# Side-chain requirements of a nanobody interface with a DUF4258 protein

The starting design is a nanobody that sits against a strand and loop of its target, a DUF4258 domain-containing protein from Terriglobia. All structures and binding effects described here are computed, not measured.

Target sequence: MNRRLSKQEAQKLLRYCAENGVVEPHPHFLSALRDDGLDLLDAMPVLKSGIVYDEPEFDVRFRQWRYKVEGKESGGRWLMIVFTFRADDETLLITAYLKAAGGRRG

Starting nanobody: QVQLVESGGGLVQAGGSLRLSCAASGSSVIIENMGWYRQAPGKQRDFLAVIDYEGDPIYADSVKGRFTISRDNAKNTAYLQMNSLKVEDTAVYYCAAVPEEDPDKPYWGQGTQVTVSS

Co-folded model of the target and the binder:
């Protein structure tokens, strides 16, 4: 699927994918988590309860709209997850990184 | 390694047409994806179109039907044909390219100004 979603649509669809659909972690995403001592289970709270603050960006490398969600991982640190949608019920997790505290944007 | 040079920008009246070119120079590399973006003053950069090596395009909804992307692989050049131009199309237009050998970081041109007058 290659339609640009709003921030609110992307946030809602991500939660749906995490609760009722397919979550596909890219190997790079898993590697990025391991580098920070995390695994996919640590990231699940961010998928289910995180907030999409940033506008989507089109990634010319992969010809896809990409989104960012952020929130606290299971250990309490702020985690940013970059993701896209392969279908209306399937998300692909591309990469992740830890954020410094107080990272809300206004 | 790869340098992108946009050309074809300028001043045009509303309803007119322009054709932009983006030539990759410096090295003889295969370019996987070539795309066009634009940025108007005070606005975020907008995606317009991308085309892969096989010539398969994707367009932003805002320009579908008015703009056509194409490419000439022998020249490592992408084109953006812009028809039915509107004042709101006024922006700096940027080319992006992803070489096969360095797929993680796109290269960007310096941009070409397009100004549409009423």
């Amino acid at each position: 699927m290659n339609r640009r979603l709003s921030k609110q649509e992307a946030q809602k669809l991500l939660r749906y994918c995490a609760e009722n659909g397919v979550v596909e972690p890219h190997p790079h995403f898993l590697s990025a988590l391991r580098d920070d001592g995390l695994d996919l289970l640590d990231a699940m709270p961010v998928l289910k309860s995180g907030i999409v603050y940033d506008e989507p960006e089109f990634d010319v490398r992969f010809r896809q709209w990409r989104y960012k969600v952020e929130g606290k991982e299971s250990g309490g640190r702020w985690l940013m997850i970059v993701f896209t949608f392969r279908a209306d019920d399937e998300t692909l997790l591309i990469t992740a990184y830890l954020k410094a505290a107080g990272g809300r944007r206004g | 390694q790869v340098q992108l040079v946009e050309s074809g920008g300028g001043l045009v009246q509303a309803g007119g047409s322009l054709r932009l070119s983006c030539a990759a120079s410096g090295s003889s590399v295969i370019i996987e994806n070539m795309g066009w973006y634009r940025q108007a003053p005070g606005k975020q950069r907008d995606f317009l179109a991308v085309i892969d090596y096989e010539g398969d395009p994707i367009y932003a909804d805002s320009v579908k039907g008015r703009f056509t992307i194409s490419r000439d692989n022998a020249k490592n050049t992408a084109y953006l044909q812009m028809n039915s131009l509107k004042v709101e199309d006024t922006a700096v237009y940027y080319c992006a390219a992803v070489p096969e050998e360095d797929p993680d970081k796109p290269y960007w041109g310096q941009g070409t100004q397009v100004t549409v007058s009423s």

Numbering is sequential along each chain rather than by an antibody scheme. Binder Asn33 in CDR1 hydrogen-bonds to the backbone of target Val60 and Arg61. In the framework, Tyr37 bonds to the backbone of target Phe58, and Phe47 lies against target Phe58 and Trp65. CDR2 gathers Val50, Asp52, Asp56 and Ile58 around target Arg63, while CDR3 meets target Val60 and Arg61. Each variant is made from the best design so far, and only improvements are carried forward.

## Around the target loop at Val60 and Arg61

The variant with p.Asn33Glu and p.Pro103Asp is predicted to be detrimental. Binder Asn33 bonds to the target backbone and Pro103 grazes target Arg61, but their replacements leave no reliable binding geometry. Glutamate lacks asparagine's hydrogen-bond donor, which may matter, although the two substitutions cannot be separated.

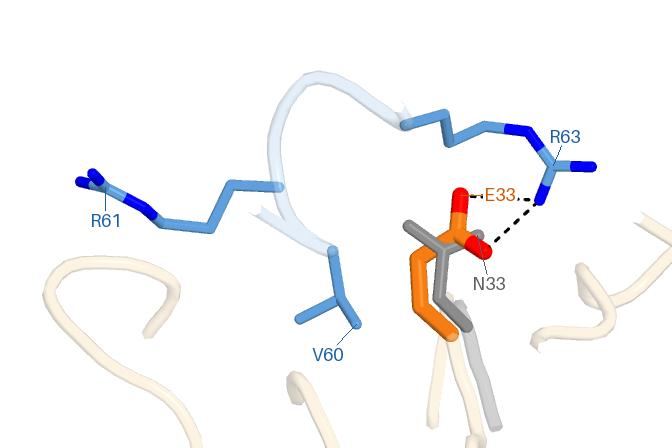
The p.Asn33Glu site with target Val60, Arg61 and Arg63, showing the old side chain in gray, the new in orange and target residues in blue. Throughout, dashed lines are the polar contacts of just the one model drawn; the text counts only contacts that most of the models share.

With p.Pro99Ala and p.Pro106Glu, the nanobody becomes a stronger predicted binder. Binder position 99 makes no lasting contact before or after. Glu106 keeps the proline's packing against target Val60 and Arg61 and adds salt bridges to Arg61 and Arg66, despite approaching the like-charged Asp59. Binder Asn33 also gains packing against target Val60. An acid may suit this arginine-rich surface, but neither substitution can be credited alone. Both are carried forward.

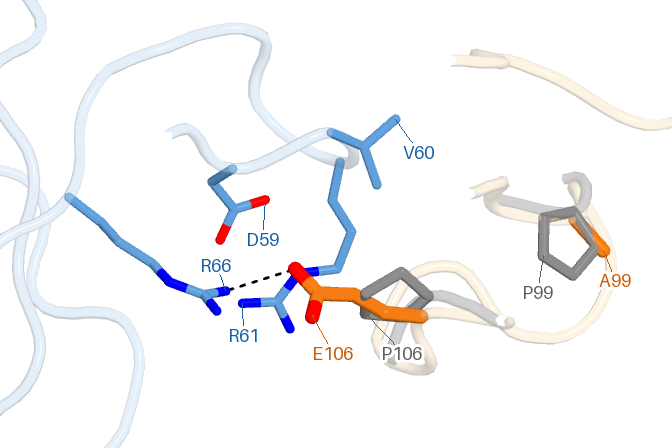
Substitutions p.Pro106Glu and p.Pro99Ala with target Asp59, Val60, Arg61 and Arg66, the old binder superposed on the new pose.

For p.Pro57Thr, the prediction is essentially no change. Proline and threonine both only brush target Arg63, consistent with a peripheral position. The binder keeps Pro57.

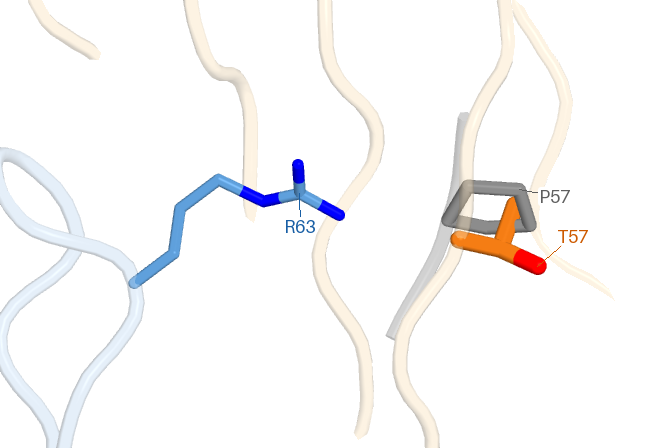
The p.Pro57Thr site with target Arg63.

The p.Asn33Asp variant is expected to bind far more loosely than the best design so far. Binder Asn33 bonds to the backbone of target Val60 and Arg61, whereas the aspartate variant cannot be placed with confidence. The side chains are nearly equal in size, so the likely problem is exchanging a neutral amide donor for a charged acceptor.

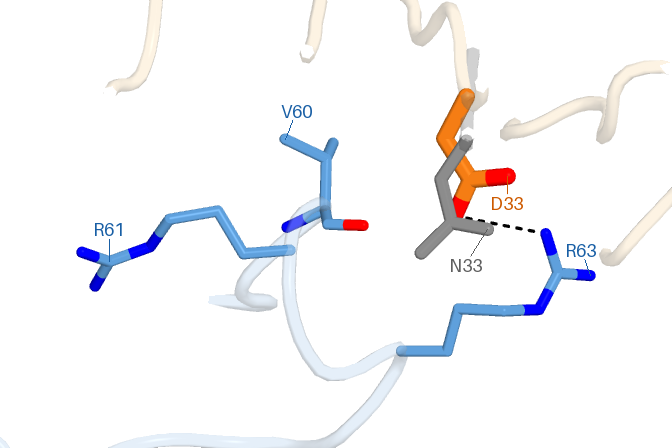
The p.Asn33Asp site with target Val60, Arg61 and Arg63.

The computed verdict on p.Gly35Glu with p.Asp56Leu is strongly detrimental. The binder adopts a different pose. Where Gly35 grazed target Val60, Glu35 lies against Phe58 and forms a salt bridge with Arg63. Binder Leu56 meets target Arg4, giving up the aspartate's salt bridge and backbone hydrogen bond to Arg63. The new contacts apparently do not compensate for the lost arrangement.

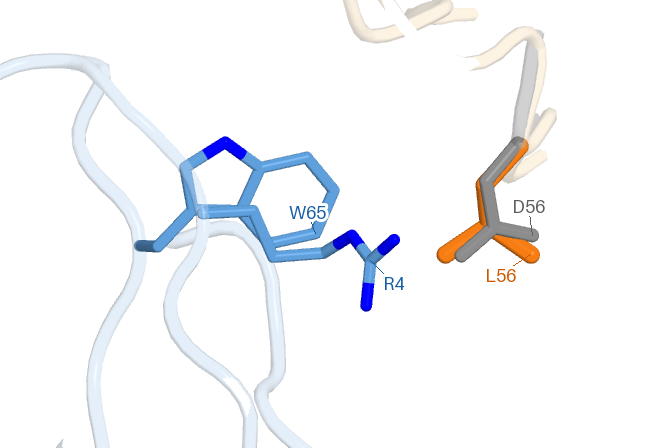
The p.Asp56Leu site with target Arg4 and Trp65, the old binder superposed on the new pose.

Introducing p.Ala96Glu and p.Glu106Ser gives a much weaker predicted binder. No dependable complex emerges. Serine cannot form the salt bridges of binder Glu106, and Glu96 puts a larger, charged group where alanine lightly touched the hydrophobic target Val60. Either could be responsible.

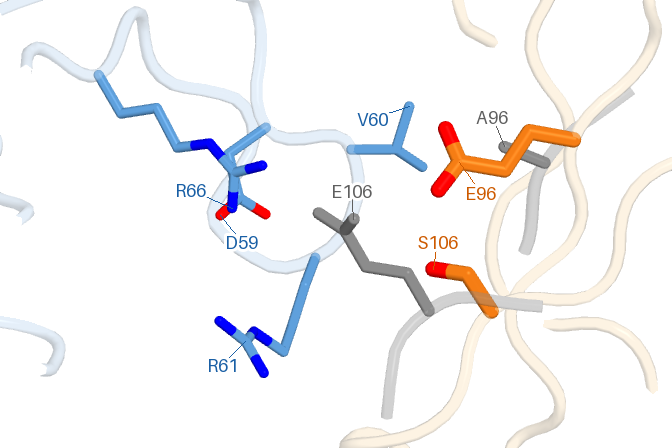
Substitutions p.Glu106Ser and p.Ala96Glu with target Asp59, Val60, Arg61 and Arg66.

## CDR2 and target Arg63

In brief, p.Asp52Pro is predicted to worsen binding. Binder Asp52 rests against target Arg63, but proline scarcely reaches it, and the backbone hydrogen bond from binder Asp56 to that arginine disappears. Proline's constrained backbone may reshape the CDR2 turn.

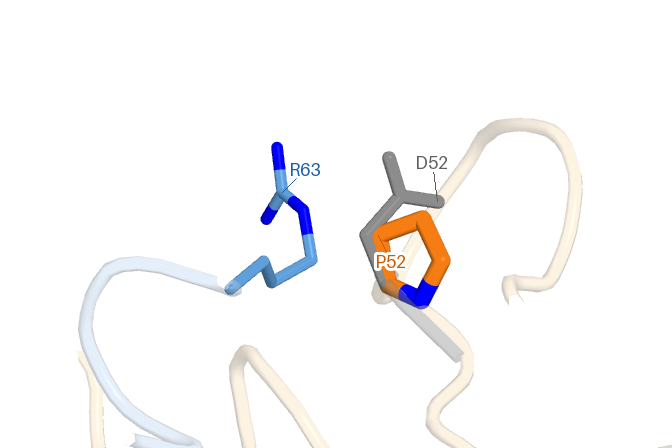
The p.Asp52Pro site with target Arg63.

The variant carrying p.Val50Pro and p.Pro57Gly is modelled as far looser than the best design so far. Binder Val50 contacts target Phe58 and Arg63, while Pro57 is marginal; after substitution, the binder has no convincing placement. Proline could disturb the strand at position 50, and glycine could add flexibility, but their effects are confounded.

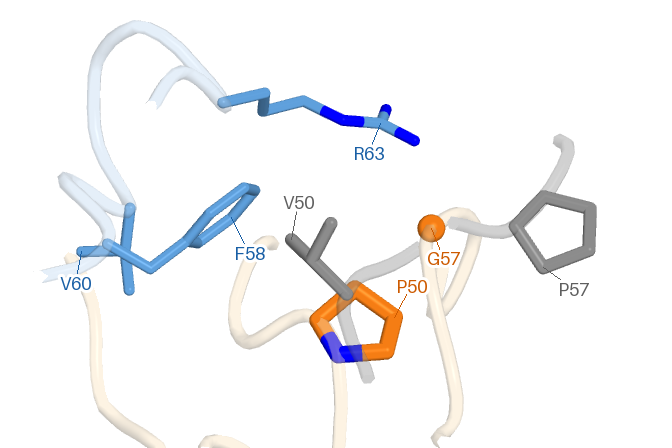
Substitutions p.Val50Pro and p.Pro57Gly with target Phe58, Val60 and Arg63.

## CDR3 and CDR1 along the target loop

Combining p.Pro57Gly with p.Asp104Gly is computed to be detrimental. The contacts do not explain this: binder position 57 still grazes target Arg63, and position 104 keeps its backbone hydrogen bond to target Arg61. Two additional glycines might make the binder costlier to order.

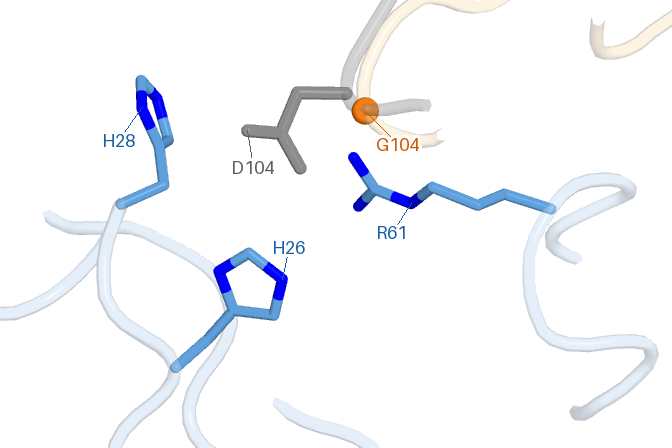
The p.Asp104Gly site with target His26, His28 and Arg61.

With p.Ser28Gly and p.Val98Gly, the nanobody ends up a stronger binder in the model. Binder position 28 has no persistent contact in either form, and Gly98 only skims target Val60 and Arg61, where valine pressed against Arg61.

Elsewhere in CDR3, binder Glu101 gains backbone hydrogen bonds with target His26 and Arg61 and packing against Phe62. Binder Asp104 loses its bond to target Arg61, and binder Glu106 its packing against target Val60. Glycine at 98 may let the loop settle differently, although its effect is not isolated. Both substitutions are retained.

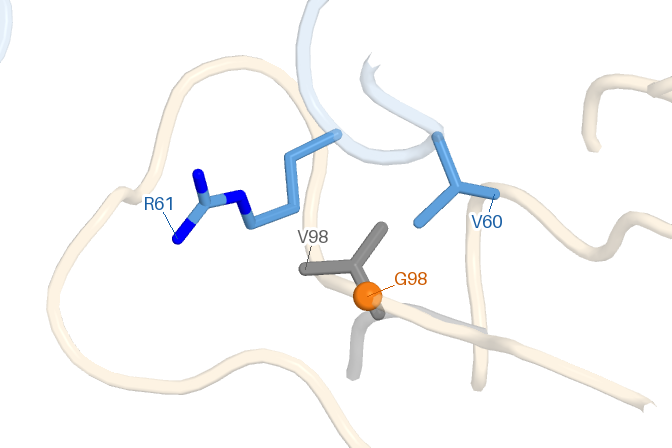
The p.Val98Gly site with target Val60 and Arg61.

For p.Asn33Gln with p.Glu100Tyr, the expectation is much worse binding. The resulting geometry is uncertain. Glutamine preserves the amide of binder Asn33 but extends it by one carbon, possibly misaligning it with the target backbone. Tyrosine adds bulk and removes charge where binder Glu100 grazed target Arg61, and may also contribute.

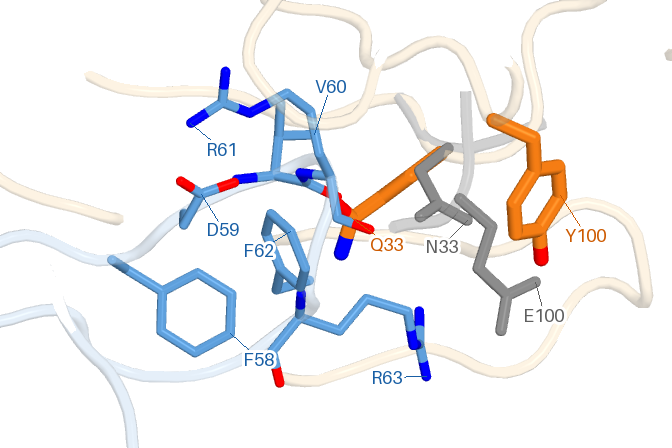
Substitutions p.Asn33Gln and p.Glu100Tyr with target Phe58 through Arg63, superposed on the earlier pose.

The p.Gly35Ser variant is predicted to be far looser than the best design so far. Binder Gly35 lies just within reach of target Val60, and serine yields no trustworthy pose. There may be no room here for even a small side chain.

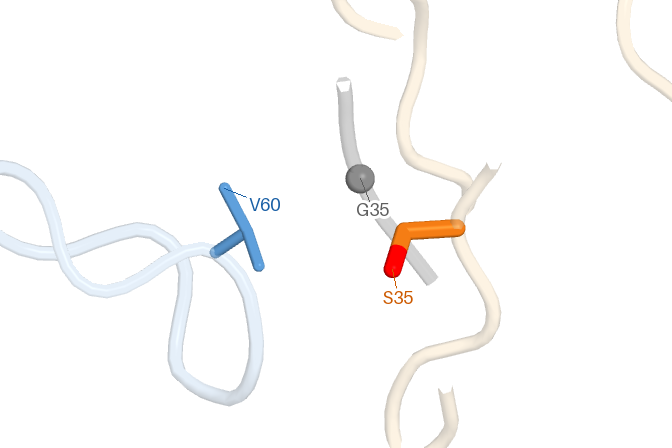
The p.Gly35Ser site with target Val60.

The computed verdict on p.Gly35Lys is strongly detrimental. Glycine's light contact with target Val60 gives way to an unresolved complex. Acidic, neutral and basic replacements at binder position 35 all occur in much poorer variants, suggesting a limit on size or backbone shape rather than charge.

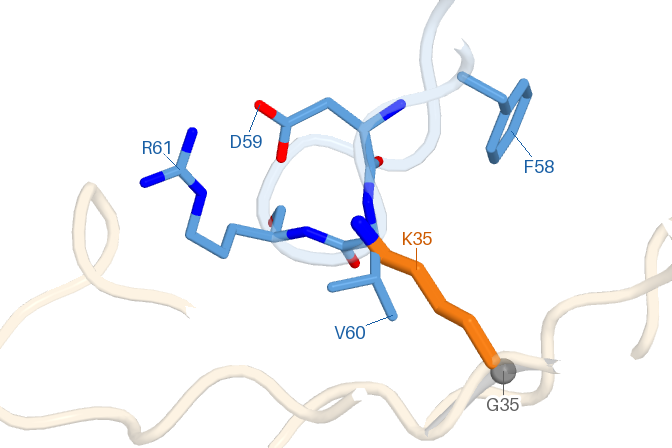
The p.Gly35Lys site with target Phe58 through Arg61, superposed on the earlier pose.

Introducing p.Asn33Trp and p.Val50Met leaves a much weaker predicted binder. Both original binder residues lie against target Arg63, and the variant has no reliable placement. Two larger side chains may crowd this region, while tryptophan also removes the amide that bonded to the target backbone.

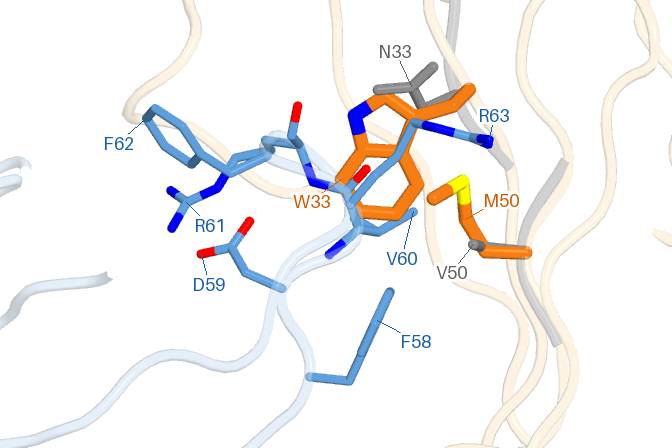
Substitutions p.Asn33Trp and p.Val50Met with target Phe58 through Arg63, superposed on the earlier pose.

## The CDR2 and CDR3 flanks and the central loop

For p.Asp56Lys with p.Asp104Trp, predicted binding is about unchanged. Binder position 56, by now without its salt bridge, keeps its backbone hydrogen bond to target Arg63, which may explain the tolerance of charge reversal. Trp104 bonds to target His28, as Asp104 now does, and adds packing there.

Binder Glu100 takes over from Glu101 at target Arg61 and Phe62 and forms a salt bridge with Arg86, while the bond to His26 is lost. These exchanges appear to balance, and neither substitution is kept.

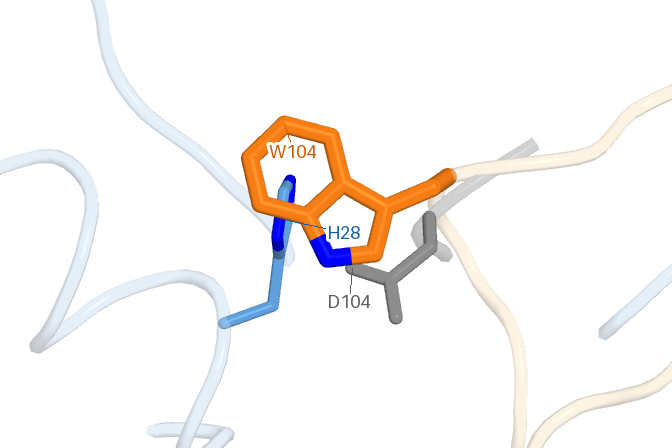
The p.Asp104Trp site with target His28.

The p.Ile51Val variant is modelled as on par with the best design so far. Both side chains are branched and hydrophobic, and both make only glancing contact with target Arg63. The binder retains Ile51.

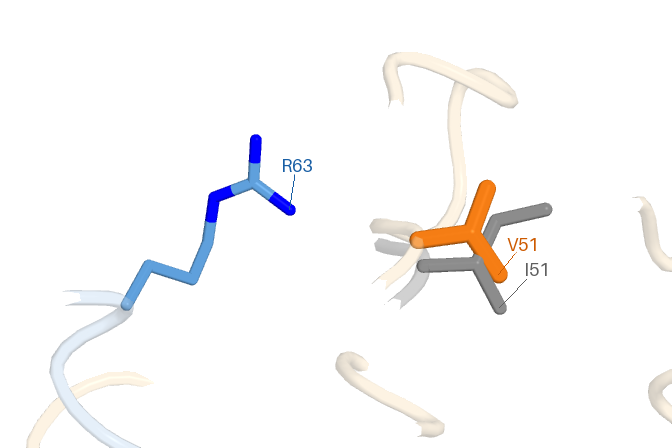
The p.Ile51Val site with target Arg63.

The p.Ile51Phe substitution is computed to be highly detrimental. Isoleucine's slight contact with target Arg63 hardly explains why the variant lacks a credible pose. The aromatic ring may instead disturb the nanobody's own packing beneath CDR2.

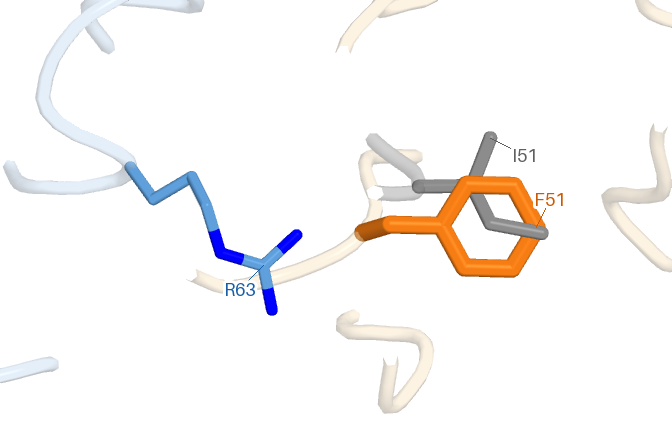
The p.Ile51Phe site with target Arg63, superposed on the earlier pose.

With p.Glu106Asp, the nanobody becomes a stronger predicted binder. The shorter acid stays against target Arg61 but loses both the salt bridges to Arg61 and Arg66 and the close approach to Asp59. Binder Ile58 gains contact with target Asn2. Binder Glu100 takes over the backbone bonds to target His26 and Arg61 from binder Glu101, which also leaves target Phe62. Reduced repulsion or the CDR3 adjustment may outweigh the lost salt bridges. The substitution is carried forward.

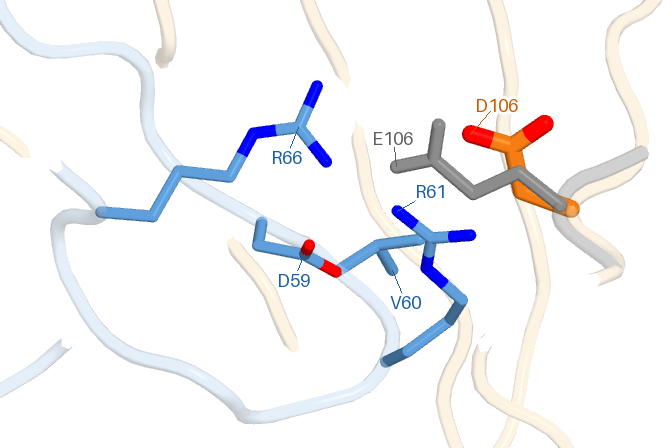
The p.Glu106Asp site with target Asp59, Val60, Arg61 and Arg66.

For p.Asn33Tyr with p.Ile51Ser, the prediction is much worse binding. No well-defined complex results. Tyrosine replaces the compact amide bonded to target Val60 and Arg61. Binder Ile51 now has no consistent target contact, but serine could weaken its internal packing, so the cause remains ambiguous.

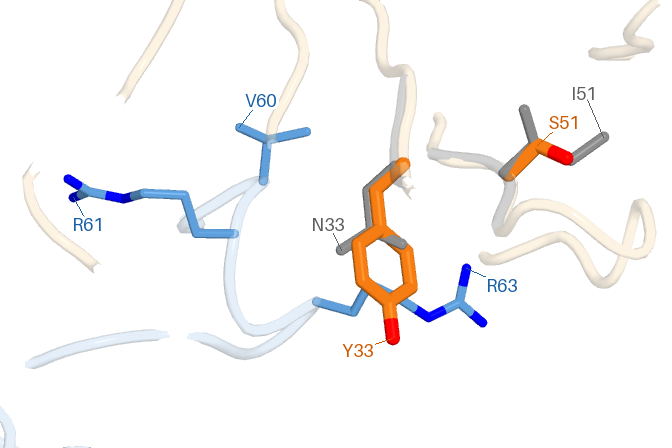
Substitutions p.Asn33Tyr and p.Ile51Ser with target Val60, Arg61 and Arg63, superposed on the earlier pose.

## The interface as a whole

The best design overall differs from the start by p.Ser28Gly, p.Val98Gly, p.Pro99Ala and p.Pro106Asp. It is predicted to bind far better than the starting nanobody, with moderate confidence in the modelled interface.

Its sequence: QVQLVESGGGLVQAGGSLRLSCAASGSGVIIENMGWYRQAPGKQRDFLAVIDYEGDPIYADSVKGRFTISRDNAKNTAYLQMNSLKVEDTAVYYCAAGAEEDPDKDYWGQGTQVTVSS

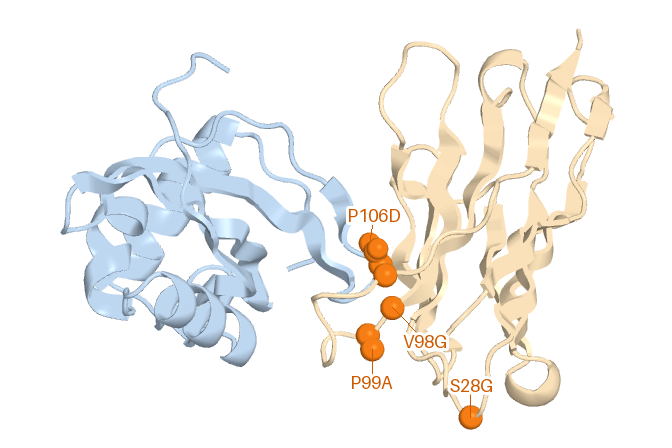
The whole final complex, with the target in pale blue, the binder in pale orange and side chains differing from the start as orange spheres.

The predictions favor a binder that fits closely along target Phe58 to Arg63 and hydrogen-bonds to its backbone. Binder position 33 calls for asparagine's short, neutral amide: every variant replacing it fares worse, although only aspartate is tested alone. Position 35 favors glycine. Binder Tyr37 supplies further bonds to the target backbone, and Phe47 covers target Phe58 and Trp65, though neither is varied. Binder Val50, Asp52, Ile58 and the backbone of position 56 hold target Arg63, with isoleucine or valine suitable at position 51.

In CDR3, the predictions favor small residues at 98 and 99, each introduced alongside another substitution, and aspartate over glutamate at 106. In that arrangement, binder Ala96 rests against target Val60, while binder Glu100, Pro103 and Asp104 extend the interface across target His26, His28, Phe62 and Arg86.

They disfavor any tested side chain at binder position 35, acids or larger residues at 33, phenylalanine at 51 and proline at 52. Paired substitutions also cast doubt on proline at 50, glycine at 57 and glutamate at 96. Despite the target's many arginines, backbone hydrogen bonds and a close steric fit appear to matter more than additional salt bridges.